YoeB is the ribonuclease toxin of a bacterial toxin–antitoxin pair.

The target sequence, which may represent one domain of the protein, was: MNITFTNDSWNEYLYWQKTDKQILKKINQLLNDIKRTPFSGIGKPEPLKFELSGCWSRRITNEHRLVYEVTEYSIVVISCKYHY

The site on YoeB combined a loop running from Leu48 to Gly54, strand residues including Arg65, Val67, Glu69 and Ile78, the helical Asp8, and Tyr82 and His83 near the chain's end. It thus offered both nonpolar surface and charged groups.

The starting binder was a 126-residue nanobody: EVQLVESGGGVVQPGGSLRLSCAASGFTFSYYVMYWYRQAAGIERELIASIFLSGRTKYVDSVKGRFTISRDNSENTMYLQMNSLRAEDTGLYYCARGSLPFWEAIRRSEPPELYWGQGTLVTVSS

Folding the sequences together gives this model.
């Protein structure tokens, strides 16, 4: 199962790569766990509601969430950074 | 200022095709779920298609297989390709933007408040 980033989520990932290696390590850990078990595991997986129905979240920190969608072929990373 | 401008409506015969466009400005387009709604005379607006940030789409059963929603985030534009049009497809077609940018929508438990375009008229008649 492939991991796919949107342009926005890729830019967020790169931001963490430059600014906070601990957050980046957590994101990588979550992504590996999602590949193994998409709907359960570490980071308190939760399905999202309303407009975001079909997506799931896992906690990176209290503030930041890894939000993703599971398709037939890939895990699509929608976001990994909160924007103020 | 947020603006959504629909275009591409017109008069077409049954079985024909039209392509609607929604040009967006005043917000970061890629951060929002986008929708097409339609409204026939005397009826409430009906959601007909939605397109998520990932490109995933949803349709109501009445248009499934005939209509295709798409988006081009680099051009801040959403499209609706309408094929095999029927008389019951006649109506005013609205582009709508989702309630909140993605990161705020995660935290929300309230009903959505959409932002609407002015609509483009589609008439399917002989």

Residues are numbered sequentially along each chain rather than by an antibody scheme, and CDR1 to CDR3 denote the nanobody's recognition loops. Every structure and binding outcome described here was predicted by computation, not measured.

## Candidate 1: Gly98Pro

The binder's Gly98, in CDR3, only grazed target Glu51. When Gly98Pro was introduced, tighter binding was predicted, and this became the working design. Proline rested against Glu51, as did binder Ala105 and Arg108. Its ring probably added contact surface while restraining the loop.

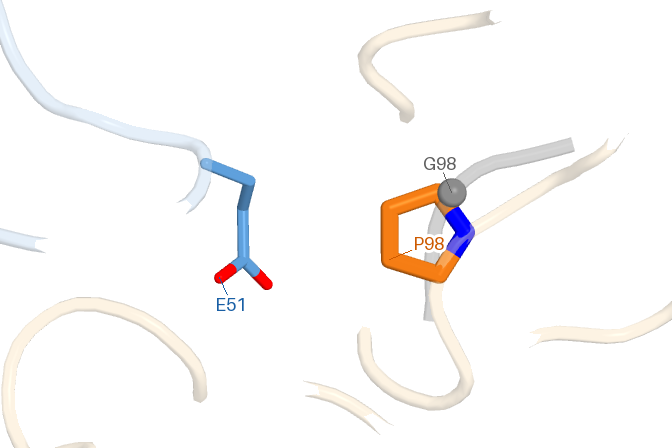
Gly98Pro is shown with the old side chain in gray, the new one in orange and target Glu51 in blue. The close-ups each come from a single predicted structure, whose polar contacts are dashed; a bond that most other predictions lack is treated as absent in the text.

## Candidate 2: Trp103Tyr

Trp103, in CDR3, lay against target Tyr82 and His83 and hydrogen-bonded to the His83 backbone. The model suggested that Trp103Tyr did little to affect recognition, and it was not adopted. Tyrosine touched both residues without the hydrogen bond, which therefore appeared dispensable.

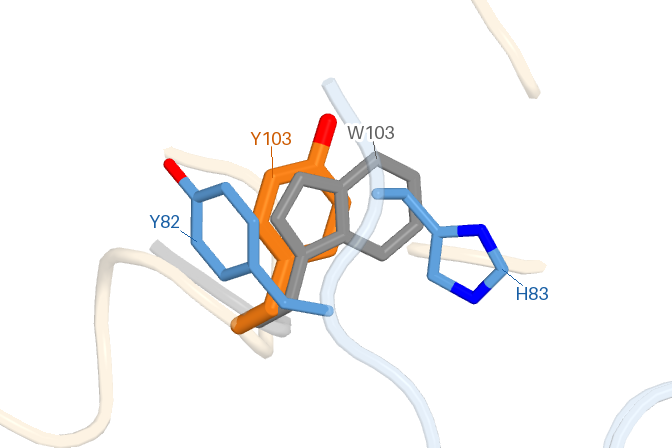
Trp103Tyr is shown beside target Tyr82 and His83.

## Candidate 3: Arg107Tyr

Arg107, in CDR3, sat near another positive charge, target Arg65. Arg107Tyr was roughly neutral for predicted binding, and the working design stood. Tyrosine lay along Arg65 and hydrogen-bonded to it. These seemingly favorable contacts did not explain the absence of a gain.

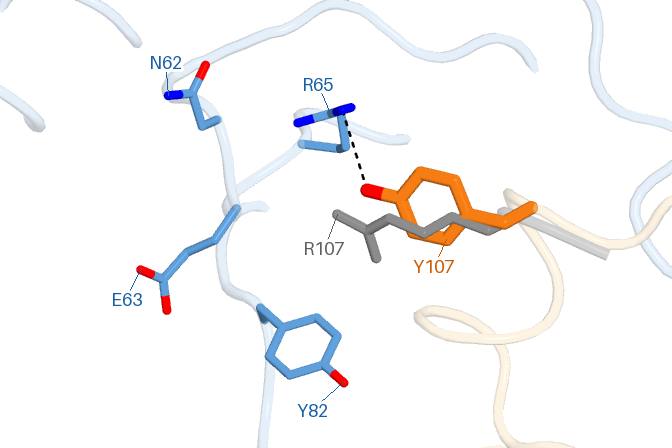
Arg107Tyr is shown with target Asn62, Glu63, Arg65 and Tyr82.

## Candidate 4: Ser109Trp

Ser109, in CDR3, brushed target Phe50. With Ser109Trp, the binder's modelled hold loosened greatly, and serine was retained. Tryptophan found no lasting partner. Binder Tyr35 gained contact with target Glu51, but binder Ser30, Val33 and Leu53 lost their links to target Asp8, Glu51 and Ile78, respectively. The bulky ring may have shifted the whole binder.

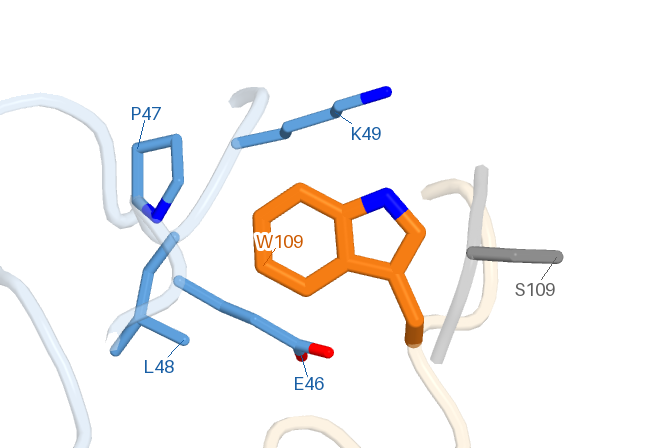
Ser109Trp is shown near target Glu46, Pro47, Leu48 and Lys49, with the old binder superimposed on the new pose.

## Candidate 5: Ser99Asp and Trp103Tyr

In CDR3, Ser99 had hydrogen-bonded to target Glu51 at the start but lacked a consistent partner in the working design. Trp103 still met target Tyr82 and His83. Together, Ser99Asp and Trp103Tyr seemed to help predicted binding, and both were carried forward.

Asp99 likewise had no regular partner, Tyr103 kept both contacts without the hydrogen bond, and binder Ala105 drew away from target Glu51. Since Trp103Tyr alone had been neutral, the gain probably depended on Asp99, although the contacts did not show how.

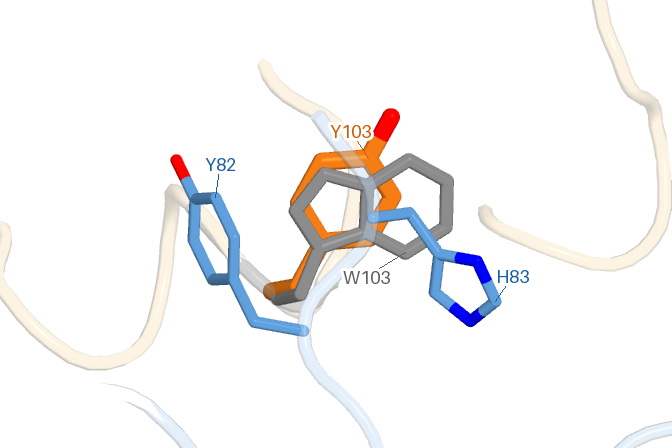
Trp103Tyr is shown with target Tyr82 and His83.

## Candidate 6: Ala105Val

Ala105, in CDR3, sat against target Leu52. Introducing Ala105Val gave much looser predicted binding, and alanine stayed. The complex could not be modelled with confidence. Although valine is also nonpolar, its branched side chain may have needed more room than was available.

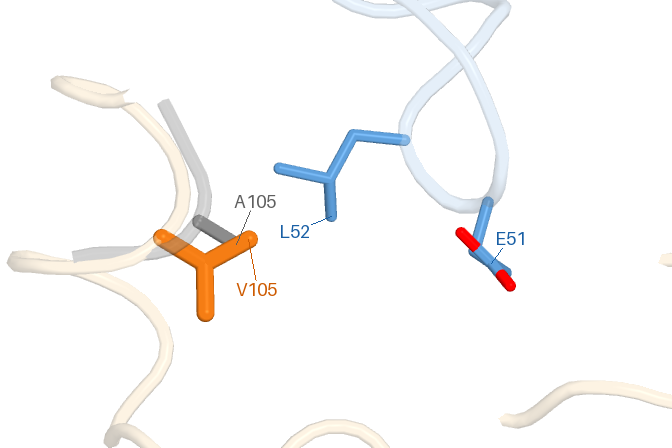
Ala105Val is shown beside target Glu51 and Leu52.

## Candidate 7: Arg56Asn

Arg56, in CDR2, lay against target Glu69, formed a salt bridge with it, and hydrogen-bonded to the backbone of target Ser53. The model suggested that Arg56Asn severely hindered recognition, so it was discarded. Asparagine touched and hydrogen-bonded to Glu69, but the salt bridge and backbone bond were gone. Arginine's charge and reach probably both mattered.

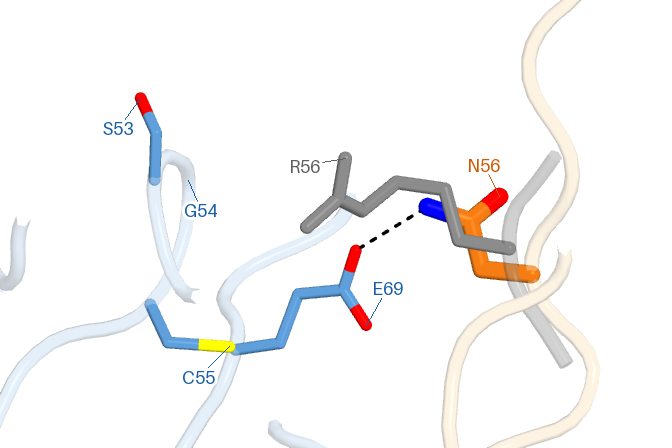
Arg56Asn is shown with target Ser53, Gly54, Cys55 and Glu69.

## Candidate 8: Phe102Gln and Tyr103Leu

In CDR3, Phe102 contacted target Leu52 and Ser79, and Tyr103 contacted target Tyr82 and His83. Phe102Gln with Tyr103Leu was a large loss for predicted binding, and neither was kept. Gln102 retained only Leu52, while Leu103 met Ser79 and His83. Binder Ala105 regained contact with target Glu51, but binder Asp99 brought a like charge near that glutamate. Removing the aromatic surfaces was a plausible cause, though the two effects could not be separated.

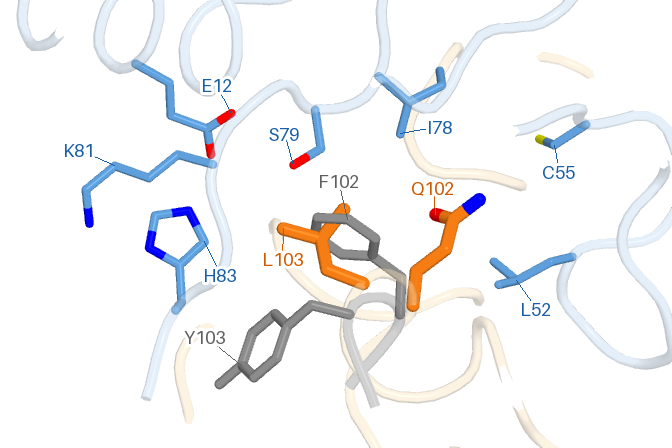
Phe102Gln and Tyr103Leu are shown among target residues including Leu52, Ile78, Ser79 and His83.

## Candidate 9: Tyr31Asn

Tyr31, in CDR1, leaned on target His83. With Tyr31Asn, the computed hold on the target loosened, and tyrosine remained. Asparagine made no persistent contact, probably because it was too short to replace the ring against the histidine.

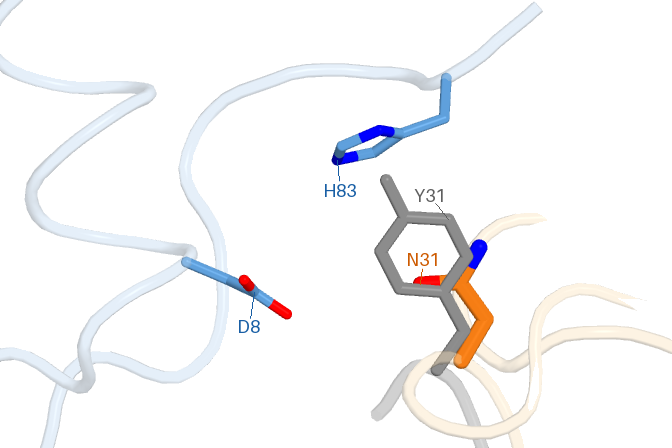
Tyr31Asn is shown with target Asp8 and His83.

## Candidate 10: Pro111Arg

Pro111, in CDR3, rested on target Phe50. The Pro111Arg change seemed to hurt predicted binding and was dropped. Arginine still met Phe50, so the contacts offered no explanation. Proline's restraint of the backbone may have been useful.

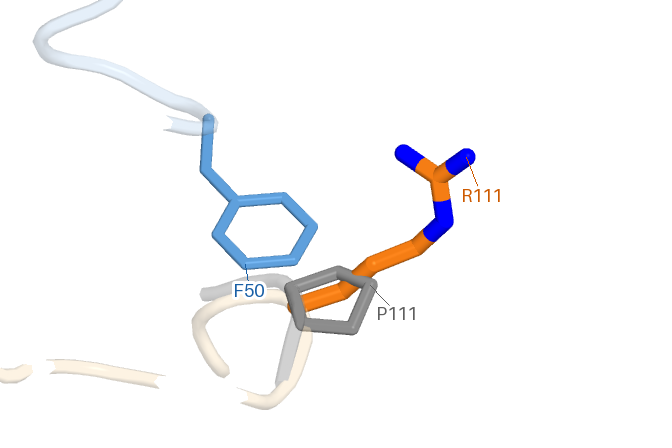
Pro111Arg is shown beside target Phe50.

## Candidate 11: Tyr103Pro and Ser109Gly

In CDR3, Tyr103 lay against target Tyr82 and His83, while Ser109 skimmed target Phe50. When Tyr103Pro and Ser109Gly were introduced, far looser binding was predicted, and the pair was rejected. No reliable bound arrangement emerged. Proline removed an aromatic ring and restricted the backbone, whereas glycine added flexibility, so either could have disturbed the loop.

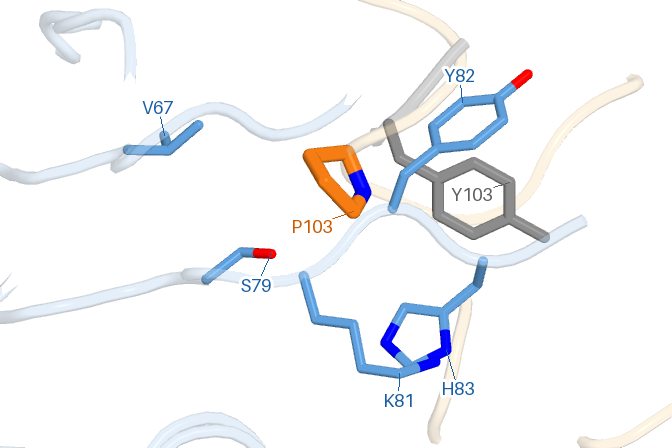
Tyr103Pro is shown with target Val67, Ser79, Lys81, Tyr82 and His83.

## Candidate 12: Leu53Val and Arg108Lys

Leu53, in CDR2, contacted target Ile78. Arg108, in CDR3, lay across target Phe50 and Glu51, forming a salt bridge with the latter. The model suggested that Leu53Val with Arg108Lys strongly hindered recognition, and neither was adopted.

Val53 merely grazed target Asp8, and Lys108 had no stable partner. Binder Ile106 gained contact with target Arg65, but binder Ser54 and Arg56 lost hydrogen bonds, and binder Pro98 left target Glu51. Both mutations preserved chemical class, suggesting that length and shape mattered at one or both positions.

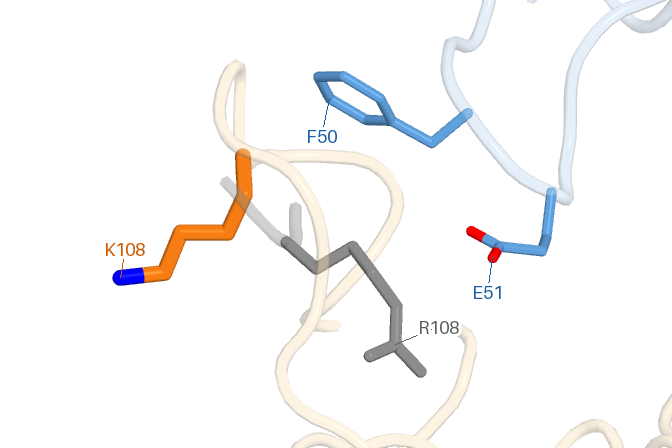
Arg108Lys is shown with target Phe50 and Glu51.

## Candidate 13: Tyr103Met and Ala105Trp

In CDR3, Tyr103 met target Tyr82 and His83, and Ala105 met target Leu52. Tyr103Met with Ala105Trp was a heavy loss for predicted binding and was set aside. The binder's placement was uncertain. Crowding at position 105 would agree with Ala105Val, but losing the tyrosine ring could also have contributed.

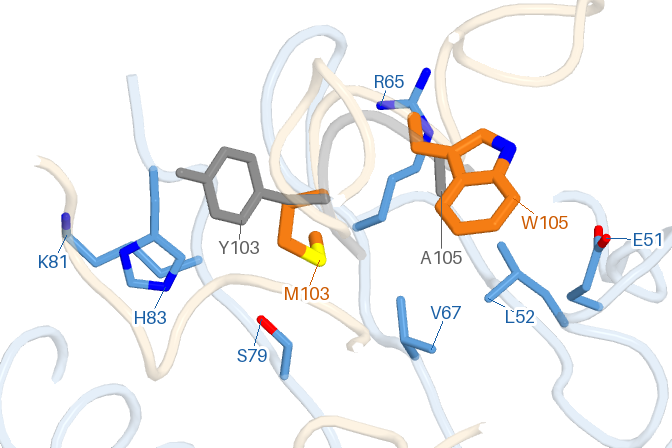
Tyr103Met and Ala105Trp are shown among target residues including Glu51, Leu52, Val67 and His83.

## Candidate 14: Glu110Met and Pro111Val

Both CDR3 residues touched target Phe50, Glu110 faintly and Pro111 more fully. With Glu110Met and Pro111Val, the modelled hold loosened sharply, and the working design was unchanged. No dependable complex was obtained. Removing the charge, the proline or both may have altered the loop's shape.

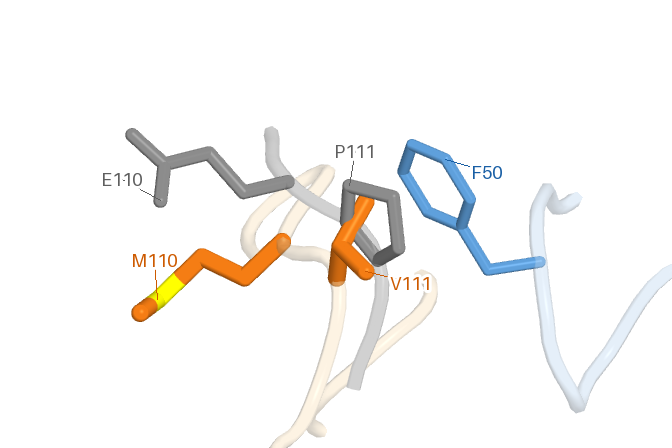
Glu110Met and Pro111Val are shown near target Phe50, with the variant superimposed on the earlier design's pose.

## Candidate 15: Ser30Glu and Tyr35Arg

In CDR1, Ser30 hydrogen-bonded to target Asp8, and Tyr35 lightly touched target Glu51. Together, Ser30Glu and Tyr35Arg seemed to hurt predicted binding badly, and neither was retained. Arg35 settled against Glu51, but Glu30 found no regular partner. Binder Leu53 left target Ile78, binder Arg56 lost its bond to target Ser53, and binder Arg108 lost its packing against target Glu51. Repulsion between Glu30 and target Asp8 was one possible cause.

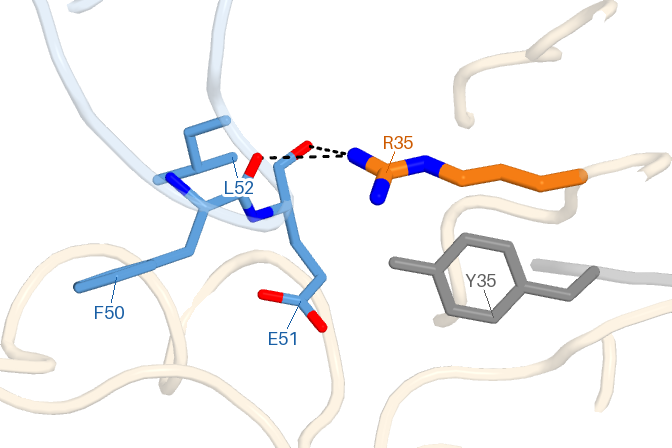
Tyr35Arg is shown with target Phe50, Glu51 and Leu52.

## Candidate 16: Pro98Glu and Pro112Arg

Both CDR3 prolines contacted target Glu51, and Pro112 also met target Phe50. Introducing Pro98Glu and Pro112Arg gave much looser predicted binding, so the prolines stayed. The binder could not be placed reliably. Releasing two backbone restraints, or putting an acid near Glu51, may have been responsible.

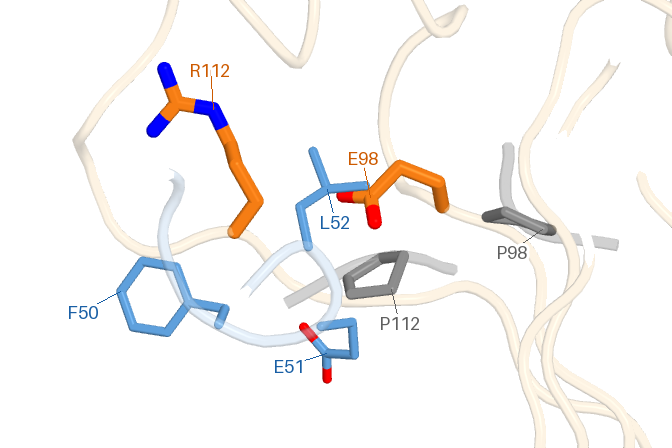
Pro98Glu and Pro112Arg are shown with target Phe50, Glu51 and Leu52.

## Candidate 17: Ile106Met

Ile106, in CDR3, sat against target Leu48 and Val67. The model suggested that Ile106Met enhanced recognition, and it entered the working design. Methionine kept both contacts and also reached target Arg65. Binder Arg107 no longer lay close to that like charge, although binder Arg108 lost its packing against target Glu51. The longer, unbranched side chain probably followed this surface more closely.

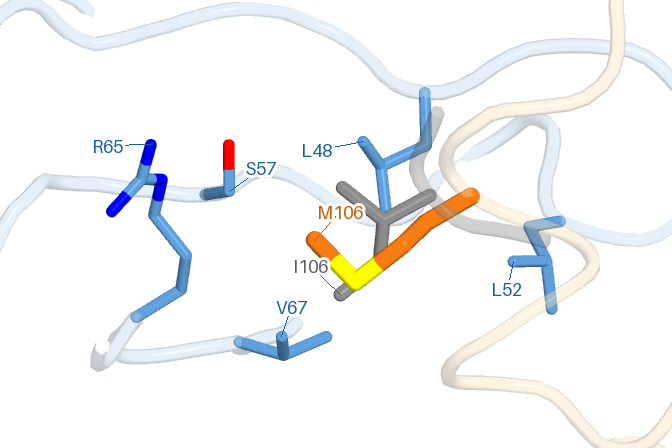
Ile106Met is shown with target Leu48, Leu52, Ser57, Arg65 and Val67.

## Candidate 18: Pro112His

Pro112, in CDR3, rested against target Phe50 and Glu51. Pro112His was a large loss for predicted binding and was not kept. Histidine touched and hydrogen-bonded to Glu51 but gave up Phe50, while binder Tyr103 gained contact with target Tyr82. These additions apparently could not replace proline's rigidity and its fit against the aromatic ring.

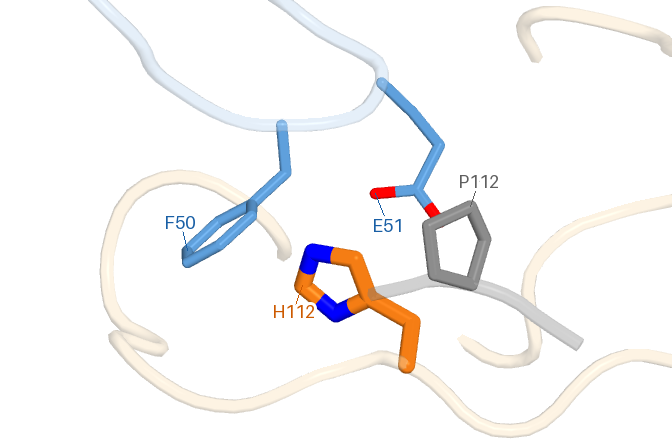
Pro112His is shown beside target Phe50 and Glu51.

## Candidate 19: Ala105Tyr

Ala105, in CDR3, still contacted target Leu52. With Ala105Tyr, the computed hold loosened greatly, and alanine was retained. Tyrosine met target Glu51 and Leu52. Binder Tyr31, Tyr35 and Phe52 gained contacts, but binder Val33 and Pro98 left target Glu51, and binder Ser54 left target Val76. Extra bulk probably forced the interface to rearrange, consistent with the valine and tryptophan candidates.

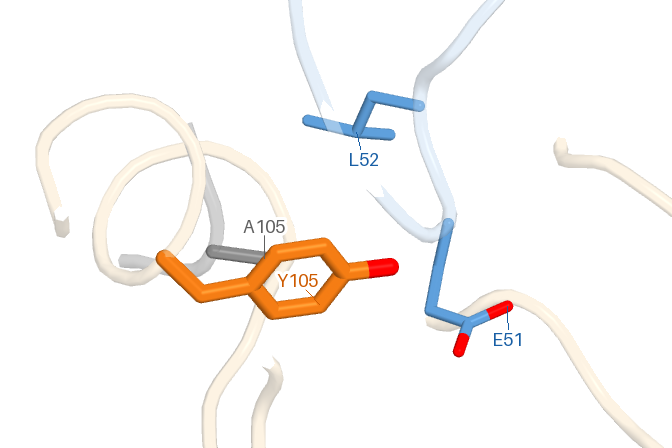
Ala105Tyr is shown beside target Glu51 and Leu52.

## The final design

Candidate 17 was the best overall. It carried Gly98Pro, Ser99Asp, Trp103Tyr and Ile106Met, and was predicted to bind far better than the starting nanobody, with a confidently modelled interface.

Its sequence was: EVQLVESGGGVVQPGGSLRLSCAASGFTFSYYVMYWYRQAAGIERELIASIFLSGRTKYVDSVKGRFTISRDNSENTMYLQMNSLRAEDTGLYYCARPDLPFYEAMRRSEPPELYWGQGTLVTVSS

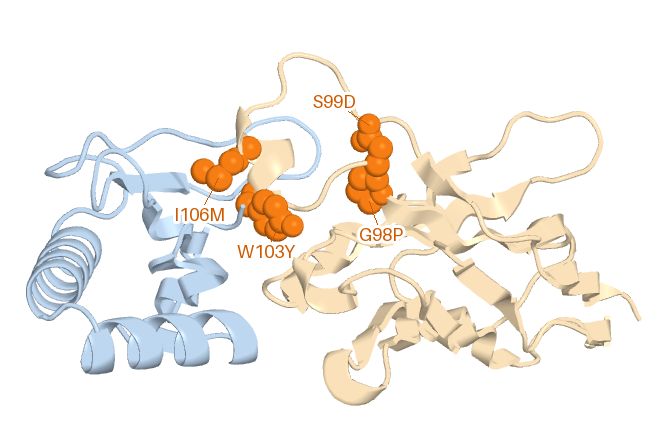
The whole final complex is shown with the target in pale blue, the binder in pale orange and the side chains that differ from the start as orange spheres.

## What the target favored

The predictions favored an interface carried mainly by CDR3. Prolines at binder positions 98, 111 and 112 lay against the target's Phe50–Glu51 segment, and binder Arg108 paired with Glu51. Binder position 105 favored a small alanine against target Leu52, whereas 106 favored a flexible, nonpolar methionine across target Leu48, Arg65 and Val67. Aromatic rings appeared to suit binder positions 102 and 103 near target His83, with tryptophan or tyrosine serving at 103. Binder Asp99 was favored alongside Tyr103 without an evident contact.

The other loops supplied support. The predictions favored binder Tyr31 against target His83 and a long, positive Arg56 beside target Glu69. The best design also preserved binder Leu53 against target Ile78, and hydrogen bonds from binder Ser30 and Ser54 to target Asp8 and Glu69, respectively.

The predictions disfavored enlarging binder position 105, placing tryptophan at 109, shortening Tyr31 or Arg56, and replacing the interface prolines. A new contact or hydrogen bond was no guarantee of better predicted binding, particularly when established contacts were lost elsewhere.